Target, a DUF3221 domain-containing protein from Paenibacillus: MKQSGTGERVLKKIIAAWLFMCMLTACTGPTSGGGDITILDKQLIGSTYWIVAEKTHSKEEGPVKIKVDNENTWNLLEVGRTYLSTYSYKSLDKGAKLLSVRHINEGQSATK

Starting antibody Fv: VH: QVQLQQSGAELVKPGASVKLSCKASGYNFTLDPIYWVKQRPGQGLEWIGEIDPLEDVANFNEKFKSKATLTVDKSSSTAYMQLSSLTSEDSAVYYCTRFGIKMYWGQGTLVTVSA VL: DIQMTQSPASLSVSVGETVTITCRASENINNNVAWYQQKQGKSPQLLVYAADNLKDGVPSRFSGSGSGTQYSLKINSLQSEDFGSYYCQHNKKVPYTFGGGTKLEIK

Structure prediction before any mutation:
Amino acid sequence: MKQSGTGERVLKKIIAAWLFMCMLTACTGPTSGGGDITILDKQLIGSTYWIVAEKTHSKEEGPVKIKVDNENTWNLLEVGRTYLSTYSYKSLDKGAKLLSVRHINEGQSATK
Amino acid sequence: QVQLQQSGAELVKPGASVKLSCKASGYNFTLDPIYWVKQRPGQGLEWIGEIDPLEDVANFNEKFKSKATLTVDKSSSTAYMQLSSLTSEDSAVYYCTRFGIKMYWGQGTLVTVSA
Amino acid sequence: DIQMTQSPASLSVSVGETVTITCRASENINNNVAWYQQKQGKSPQLLVYAADNLKDGVPSRFSGSGSGTQYSLKINSLQSEDFGSYYCQHNKKVPYTFGGGTKLEIK
């Protein structure tokens, strides 16, 4: 019994279309960065809060400029301290946006 | 090496305008704002304003808001300040600075307004 | 605007002496203050940022201190190359005003 495979062929095409759509979506989405960052500077430019930070374990990548939407968060960040953070960007030469920032505990090593 | 190379001295008449340049090199121009500072002969420093090269946004000391226009050209890493409707009060040295912990000052541009 | 009142306006001292220059802000600036040195005919140079952080390469005889509205720059064992003008500046909010300056002269 040689099946025409109509149902299987349709399913494979649907799966392939979904895989292709996921690739396109992933390729066009914003990039996430993060890990251990050390605050190099804090800037208030007009009404926009910024930090300049470097990846603590990859300093050769150079500093990144990160927008902080929450004033209270920005006020609590300290120049010279290292934090575990995530940020998003489309292109780093246009800056990034802070997504999360946490203190680093001794038991939660910054090796990530 | 970080450098802020400013344009040469200007001798201009009252009522004219002048556009000063500040070319940055040796660092990522978008990371830090560029400040502009005025110093009249034998006198102190006045902060004119700042421009963020990342977003091309300027903020001013209100005293200078109608006097100065700040712009940047990211492709040449150059900041500009245009001073309009010049008077003798505008005769000064004008500095640009890369503001931040890695601060660096340009050499200054002398503007002389003389009838 | 936040005003920075710097004193003294001038000071005549000898090499080896200790000097203190002060700035008073018209409101709390939360250590958002910098100190600059300007030698005759040169651009200003950053000495201290965030009230008490010495910029890399600045001699340890310079120190900053203060909190709230009162801030100071101290120069221990003054050297001949330290003569010139000194300025404070706040960077708490726009406009980032300077103090009036202190001219430090050899006695």

The site centred on the target's strand from Leu40 to Ile45, with Trp50, Val52 and Lys65 in neighbouring strands. It was bordered by a loop around Lys94 and a helical patch containing Glu71, Trp74 and Asn75. Antibody residues are marked VH or VL and numbered sequentially along each chain; unmarked residues belong to the target. All structures and binding effects were computed, and none was measured. Each mutant was compared with the reference, the best design up to that point.

## VH p.Pro33Asp and p.Asn59Phe

VH Pro33 in CDR-H1 rested against Ile45, while VH Asn59 in CDR-H2 only grazed Ile45 and Gly46. Mutating both was predicted to impair binding. No reliable complex was obtained, although placing a charge against the nonpolar Ile45 was a plausible cost.

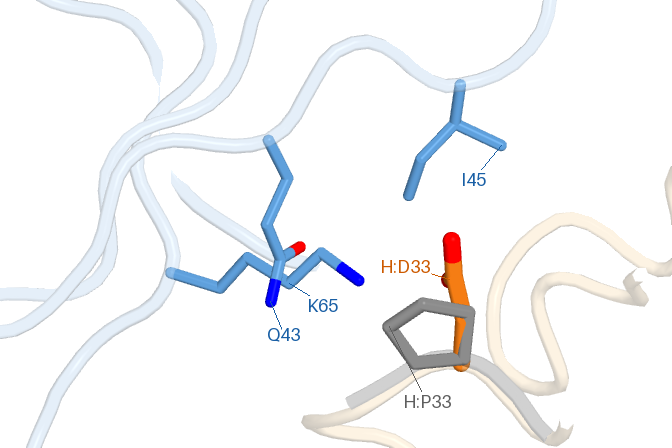
VH p.Pro33Asp overlaid on the reference pose near Gln43, Ile45 and Lys65, with the old side chain gray, the new one orange and target residues blue. Only one of the repeated predictions is pictured each time, with dashes for its possible hydrogen bonds; only those that persist from model to model count as bonds in the text.

## VH p.Asp52Ile

In CDR-H2, VH Asp52 touched Ile45 and formed a salt bridge with Lys65. Isoleucine was expected to reduce affinity. The mutant could not be placed with confidence, but losing the charge that paired with Lys65 may have been responsible.

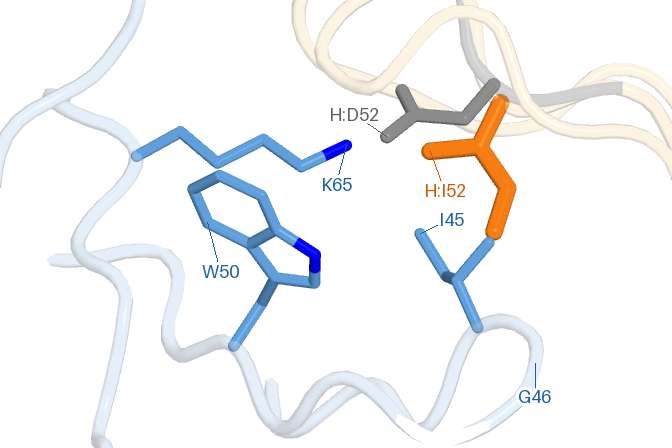
VH p.Asp52Ile overlaid on the reference pose near Ile45, Trp50 and Lys65.

## VH p.Leu31Asp and p.Ile101Leu

VH Leu31 in CDR-H1 contacted Pro63 and hydrogen-bonded through its backbone to Lys65; VH Ile101 in CDR-H3 lay against Asp41. Together, the mutations were predicted to impair binding. The binding geometry was uncertain, and neither could be singled out.

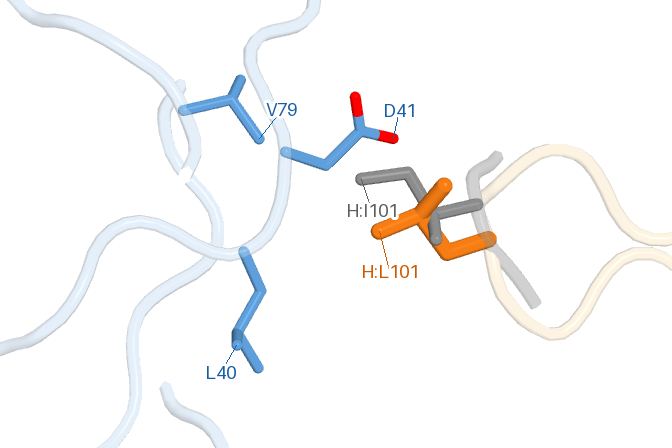
VH p.Ile101Leu overlaid on the reference pose near Leu40, Asp41 and Val79.

## VH p.Leu54Val and VL p.Tyr96Phe

VH Leu54 in CDR-H2 nestled among Trp50, Lys65, Lys94 and Gly95, and VL Tyr96 in CDR-L3 hydrogen-bonded to the Leu44 backbone. Predicted binding was essentially unchanged, so the reference stood. Valine kept the two lysines, while phenylalanine, lacking a hydroxyl, packed against Leu44, perhaps offsetting the losses.

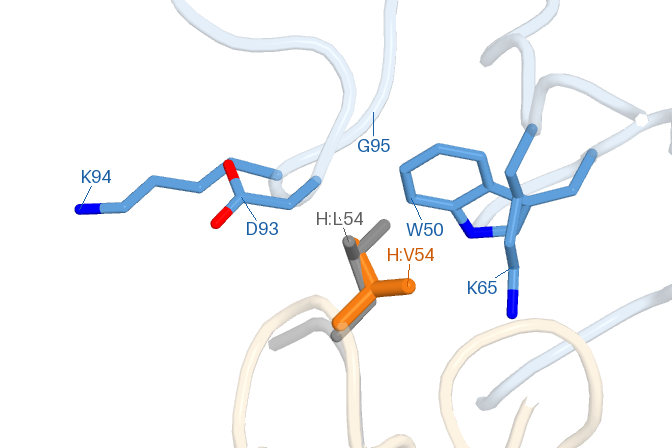
VH p.Leu54Val beside Trp50, Lys65 and Lys94.

## VH p.Asp32Tyr and VL p.Asn32Tyr

VH Asp32 in CDR-H1 hydrogen-bonded to Gln43 but sat near the similarly charged Asp41. VL Asn32 in CDR-L1 had no persistent contact. The paired tyrosines were predicted to improve binding greatly, and this mutant became the reference.

VH Tyr32 packed against Asp41 and Val52, while VL Tyr32 hydrogen-bonded to Glu71 and Asn75 and leaned on Trp74. Relief of charge repulsion and new contact with the helical patch may both have contributed.

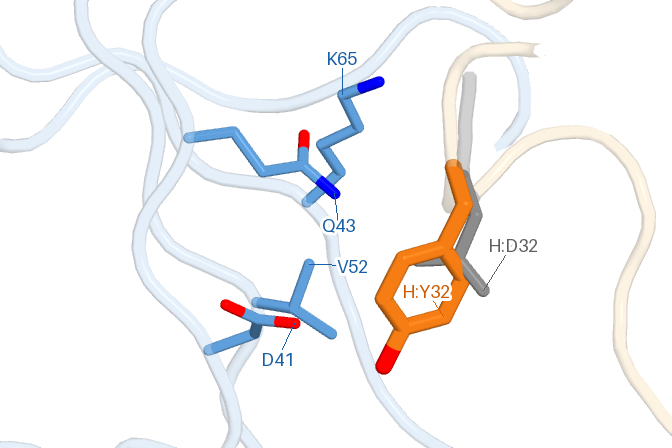
VH p.Asp32Tyr beside Asp41, Gln43 and Val52.

## VH p.Phe99Gln

VH Phe99 in CDR-H3 made no stable contact with the target. Glutamine left the expected affinity about the same and was not retained. It only brushed Asp41, so little seemed to be gained or lost.

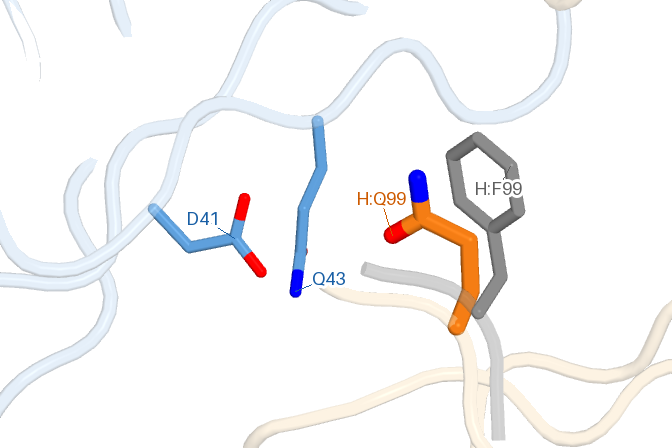
VH p.Phe99Gln beside Asp41 and Gln43.

## VH p.Pro33Asp and p.Leu54Ile

VH Pro33 contacted Ile45, and VH Leu54 lay against Trp50, Lys65 and the Lys94 loop. This combination was expected to reduce affinity sharply. No dependable pose emerged, as with the earlier mutant carrying VH Asp33, which cast suspicion on the aspartate without isolating it.

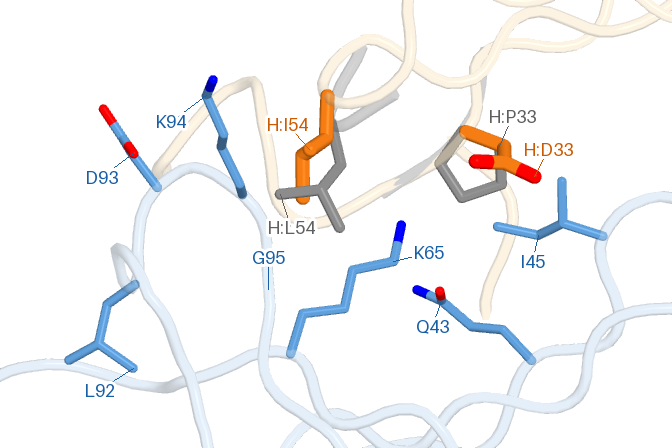
VH p.Pro33Asp and p.Leu54Ile overlaid on the reference pose near Gln43, Ile45, Lys65 and Lys94.

## VH p.Tyr32Glu

VH Tyr32 packed against Asp41 and Val52. Its replacement by glutamate was predicted to impair binding severely. Glutamate hydrogen-bonded to Gln43, but left Val52 and returned a negative charge beside Asp41. Hydrogen bonds to Gly46, Asp41 and Asn75 disappeared elsewhere, despite some new contacts. This single mutation suggested that the position favored a neutral ring over an acid.

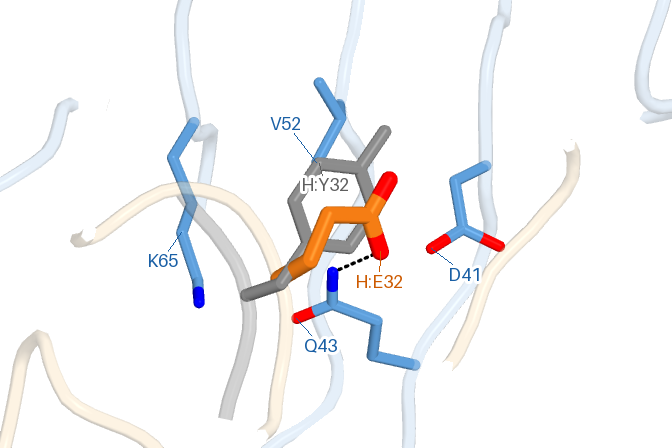
VH p.Tyr32Glu beside Asp41, Gln43 and Val52.

## VH p.Pro33Ala

VH Pro33 still rested on Ile45. Alanine was expected to enhance affinity and was carried forward into the reference.

It kept the Ile45 contact and added a backbone hydrogen bond to Gln43, probably because alanine has the amide hydrogen that proline lacks. VH Tyr32 and VH Phe99 also settled against Gln43, and VH Arg98 gained a salt bridge with Asp41.

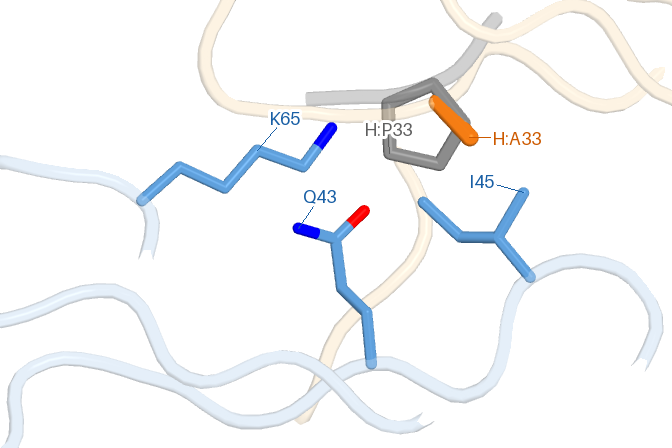
VH p.Pro33Ala beside Gln43, Ile45 and Lys65.

## VH p.Ile101Val

VH Ile101 hydrogen-bonded to Asp41 through its backbone. Shortening it to valine had no clear effect on predicted binding, and the reference was kept. The bond survived, as suits a main-chain interaction, and a new Val79 contact apparently added little.

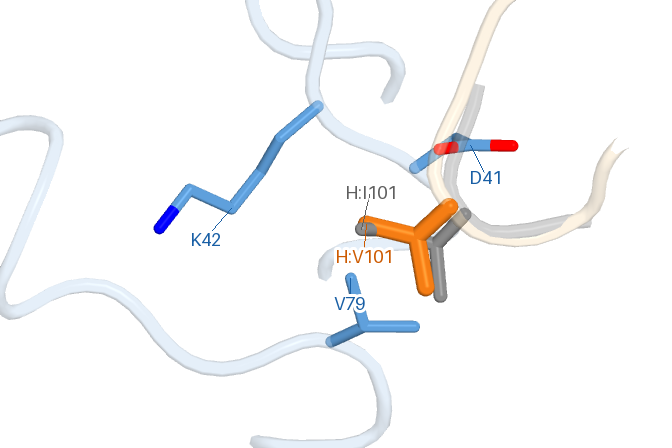
VH p.Ile101Val beside Asp41, Lys42 and Val79.

## VH p.Leu54Ala and p.Lys102Phe

VH Leu54 touched Trp50, Lys65, Lys94 and Gly95, while the backbone of VH Lys102 in CDR-H3 bonded to Asp41. The pair of mutations was predicted to impair binding. Alanine reached only Lys94; phenylalanine kept the backbone bond and packed against Asp41 and Val79. Lost leucine packing may have outweighed that gain, and VH Lys74 also came near the like-charged Lys94.

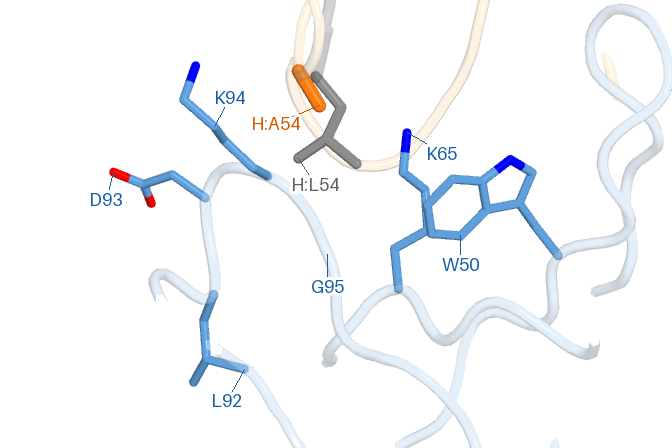
VH p.Leu54Ala beside Trp50, Lys65, Lys94 and Gly95.

## VL p.Asn91Tyr and p.Lys92Arg

Both original CDR-L3 residues made only glancing contact with Leu44. Expected affinity was comparable to that of the reference, which remained in place. Tyrosine stayed marginal, whereas arginine formed a salt bridge with Glu71, to which VL Asn30 also hydrogen-bonded. The contacts did not explain the lack of benefit.

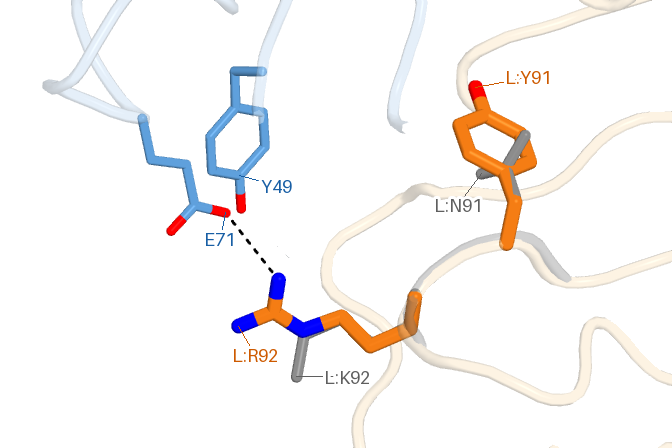
VL p.Asn91Tyr and p.Lys92Arg beside Tyr49 and Glu71.

## VH p.Leu54Asp and VL p.Tyr32Trp

VH Leu54 spanned Trp50, Lys65 and the Lys94 loop; VL Tyr32 hydrogen-bonded to Glu71 and Asn75 and contacted Trp74. Replacing both was expected to reduce affinity substantially. Aspartate traded the leucine's packing for a salt bridge with Lys65, and tryptophan held Trp74 and Asn75 but lost Glu71. Either loss could have driven the result.

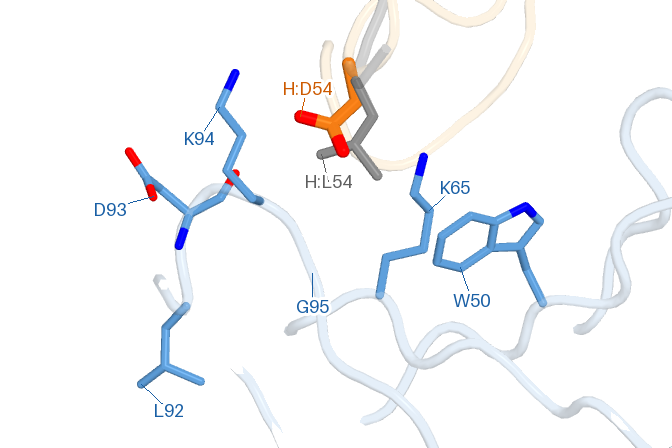
VH p.Leu54Asp beside Trp50, Lys65 and Lys94.

## VH p.Leu31Met and p.Gly100Asn

VH Leu31 packed against Val52, Pro63, Val64 and Lys65, with backbone bonds to Gln43 and Lys65. VH Gly100 in CDR-H3 skimmed Asp41, Lys42 and Gln43. These mutations were predicted to impair binding.

Methionine preserved the packing but lost the Lys65 bond. Asparagine bonded to the Lys42 backbone, while the salt bridge from VH Arg98 to Asp41 disappeared. A side chain in place of glycine may have disturbed CDR-H3, although the two effects were not separated.

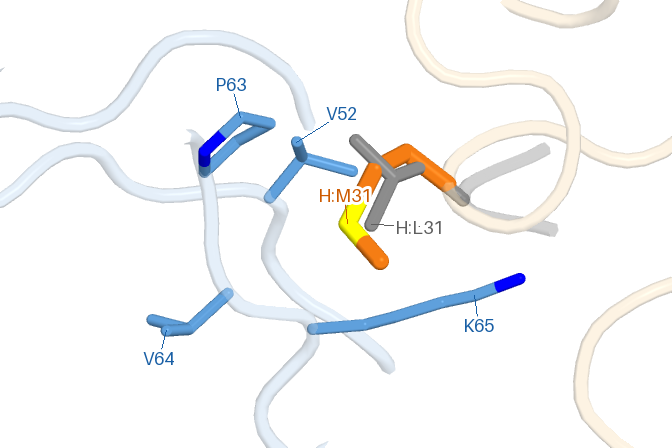
VH p.Leu31Met beside Val52, Pro63, Val64 and Lys65.

## VH p.Thr30Arg

VH Thr30 in CDR-H1 scarcely reached Lys65. With arginine, predicted binding hardly changed, and the mutation was not adopted. The longer side chain touched Asp93 without forming a salt bridge, probably too peripheral a contact to matter.

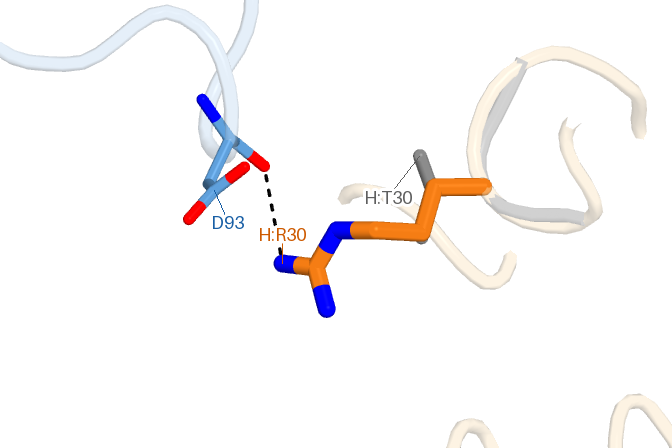
VH p.Thr30Arg beside Asp93.

## VH p.Ile101Val and VL p.Lys92Arg

The VH Ile101 backbone bonded to Asp41, and VL Lys92 lightly touched Leu44. The mutant was expected to roughly match the reference in affinity and did not replace it. Valine kept the bond and reached Val79, while arginine paired with Glu71 and hydrogen-bonded to Tyr49. These polar contacts may only have repaid the cost of displacing water.

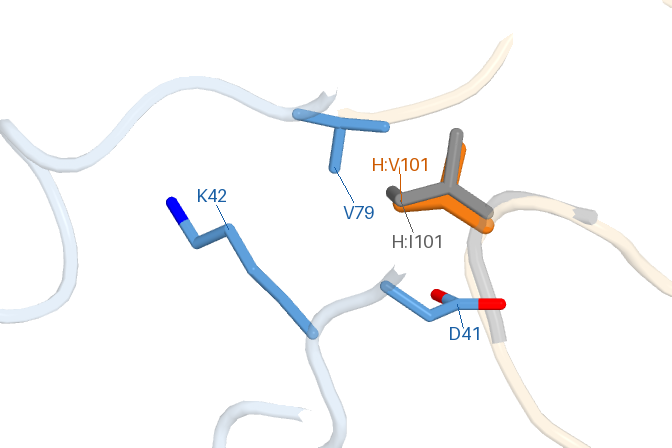
VH p.Ile101Val beside Asp41, Lys42 and Val79.

## VH p.Asp52Ser

VH Asp52 contacted Ile45 and paired with Lys65. Serine was predicted to impair binding markedly. It still touched Ile45 but lost the salt bridge, and CDR-H1 gave up packing against Val64 and Gln43. Taken with the isoleucine mutant, this pointed to the negative charge as the important feature.

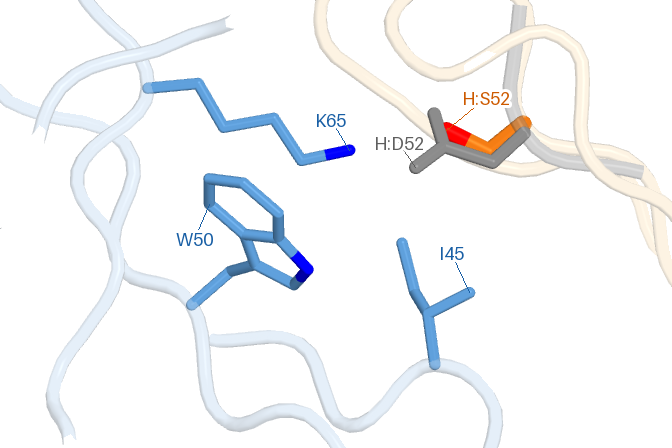
VH p.Asp52Ser beside Ile45, Trp50 and Lys65.

## The resulting design

The best design carried VH p.Asp32Tyr, VH p.Pro33Ala and VL p.Asn32Tyr, which together were predicted to improve binding greatly over the start. Its interface was modelled with confidence.

Final sequence: VH: QVQLQQSGAELVKPGASVKLSCKASGYNFTLYAIYWVKQRPGQGLEWIGEIDPLEDVANFNEKFKSKATLTVDKSSSTAYMQLSSLTSEDSAVYYCTRFGIKMYWGQGTLVTVSA VL: DIQMTQSPASLSVSVGETVTITCRASENINNYVAWYQQKQGKSPQLLVYAADNLKDGVPSRFSGSGSGTQYSLKINSLQSEDFGSYYCQHNKKVPYTFGGGTKLEIK

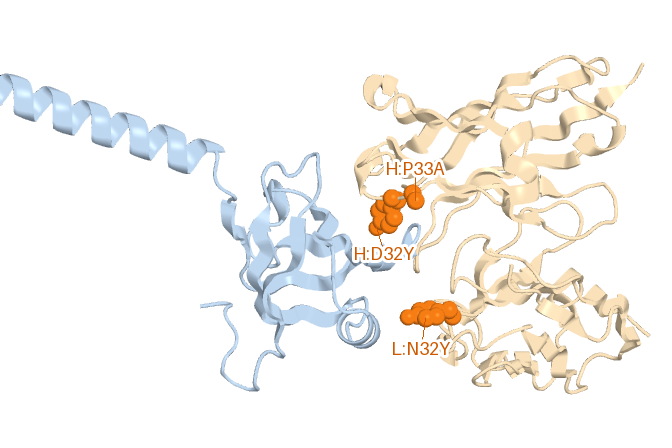
The final complex, with the target pale blue, the antibody pale orange and the mutated side chains as orange spheres.

Along the central strand, the predictions favored a neutral aromatic at VH 32 against Asp41 and Val52, and a small nonpolar residue at VH 33 whose backbone could bond to Gln43. Asp41 was further held by VH Arg98 and the backbones of VH 101 and 102. Around Lys65, they favored an acid at VH 52, flanked by nonpolar packing from VH 31 and 54. Tyrosine at VL 32 suited the helical patch, offering a ring to Trp74 and hydrogen bonds to Glu71 and Asn75. The evidence for VH 31, VH 54 and VL 32 came only from paired mutations.

The predictions argued most clearly against an acid at VH 32 or removal of the one at VH 52, and more tentatively against acids at VH 31, 33 and 54 or alanine at VH 54. Extra contacts from VH 30, VH 101 and VL 92 brought no clear predicted gain.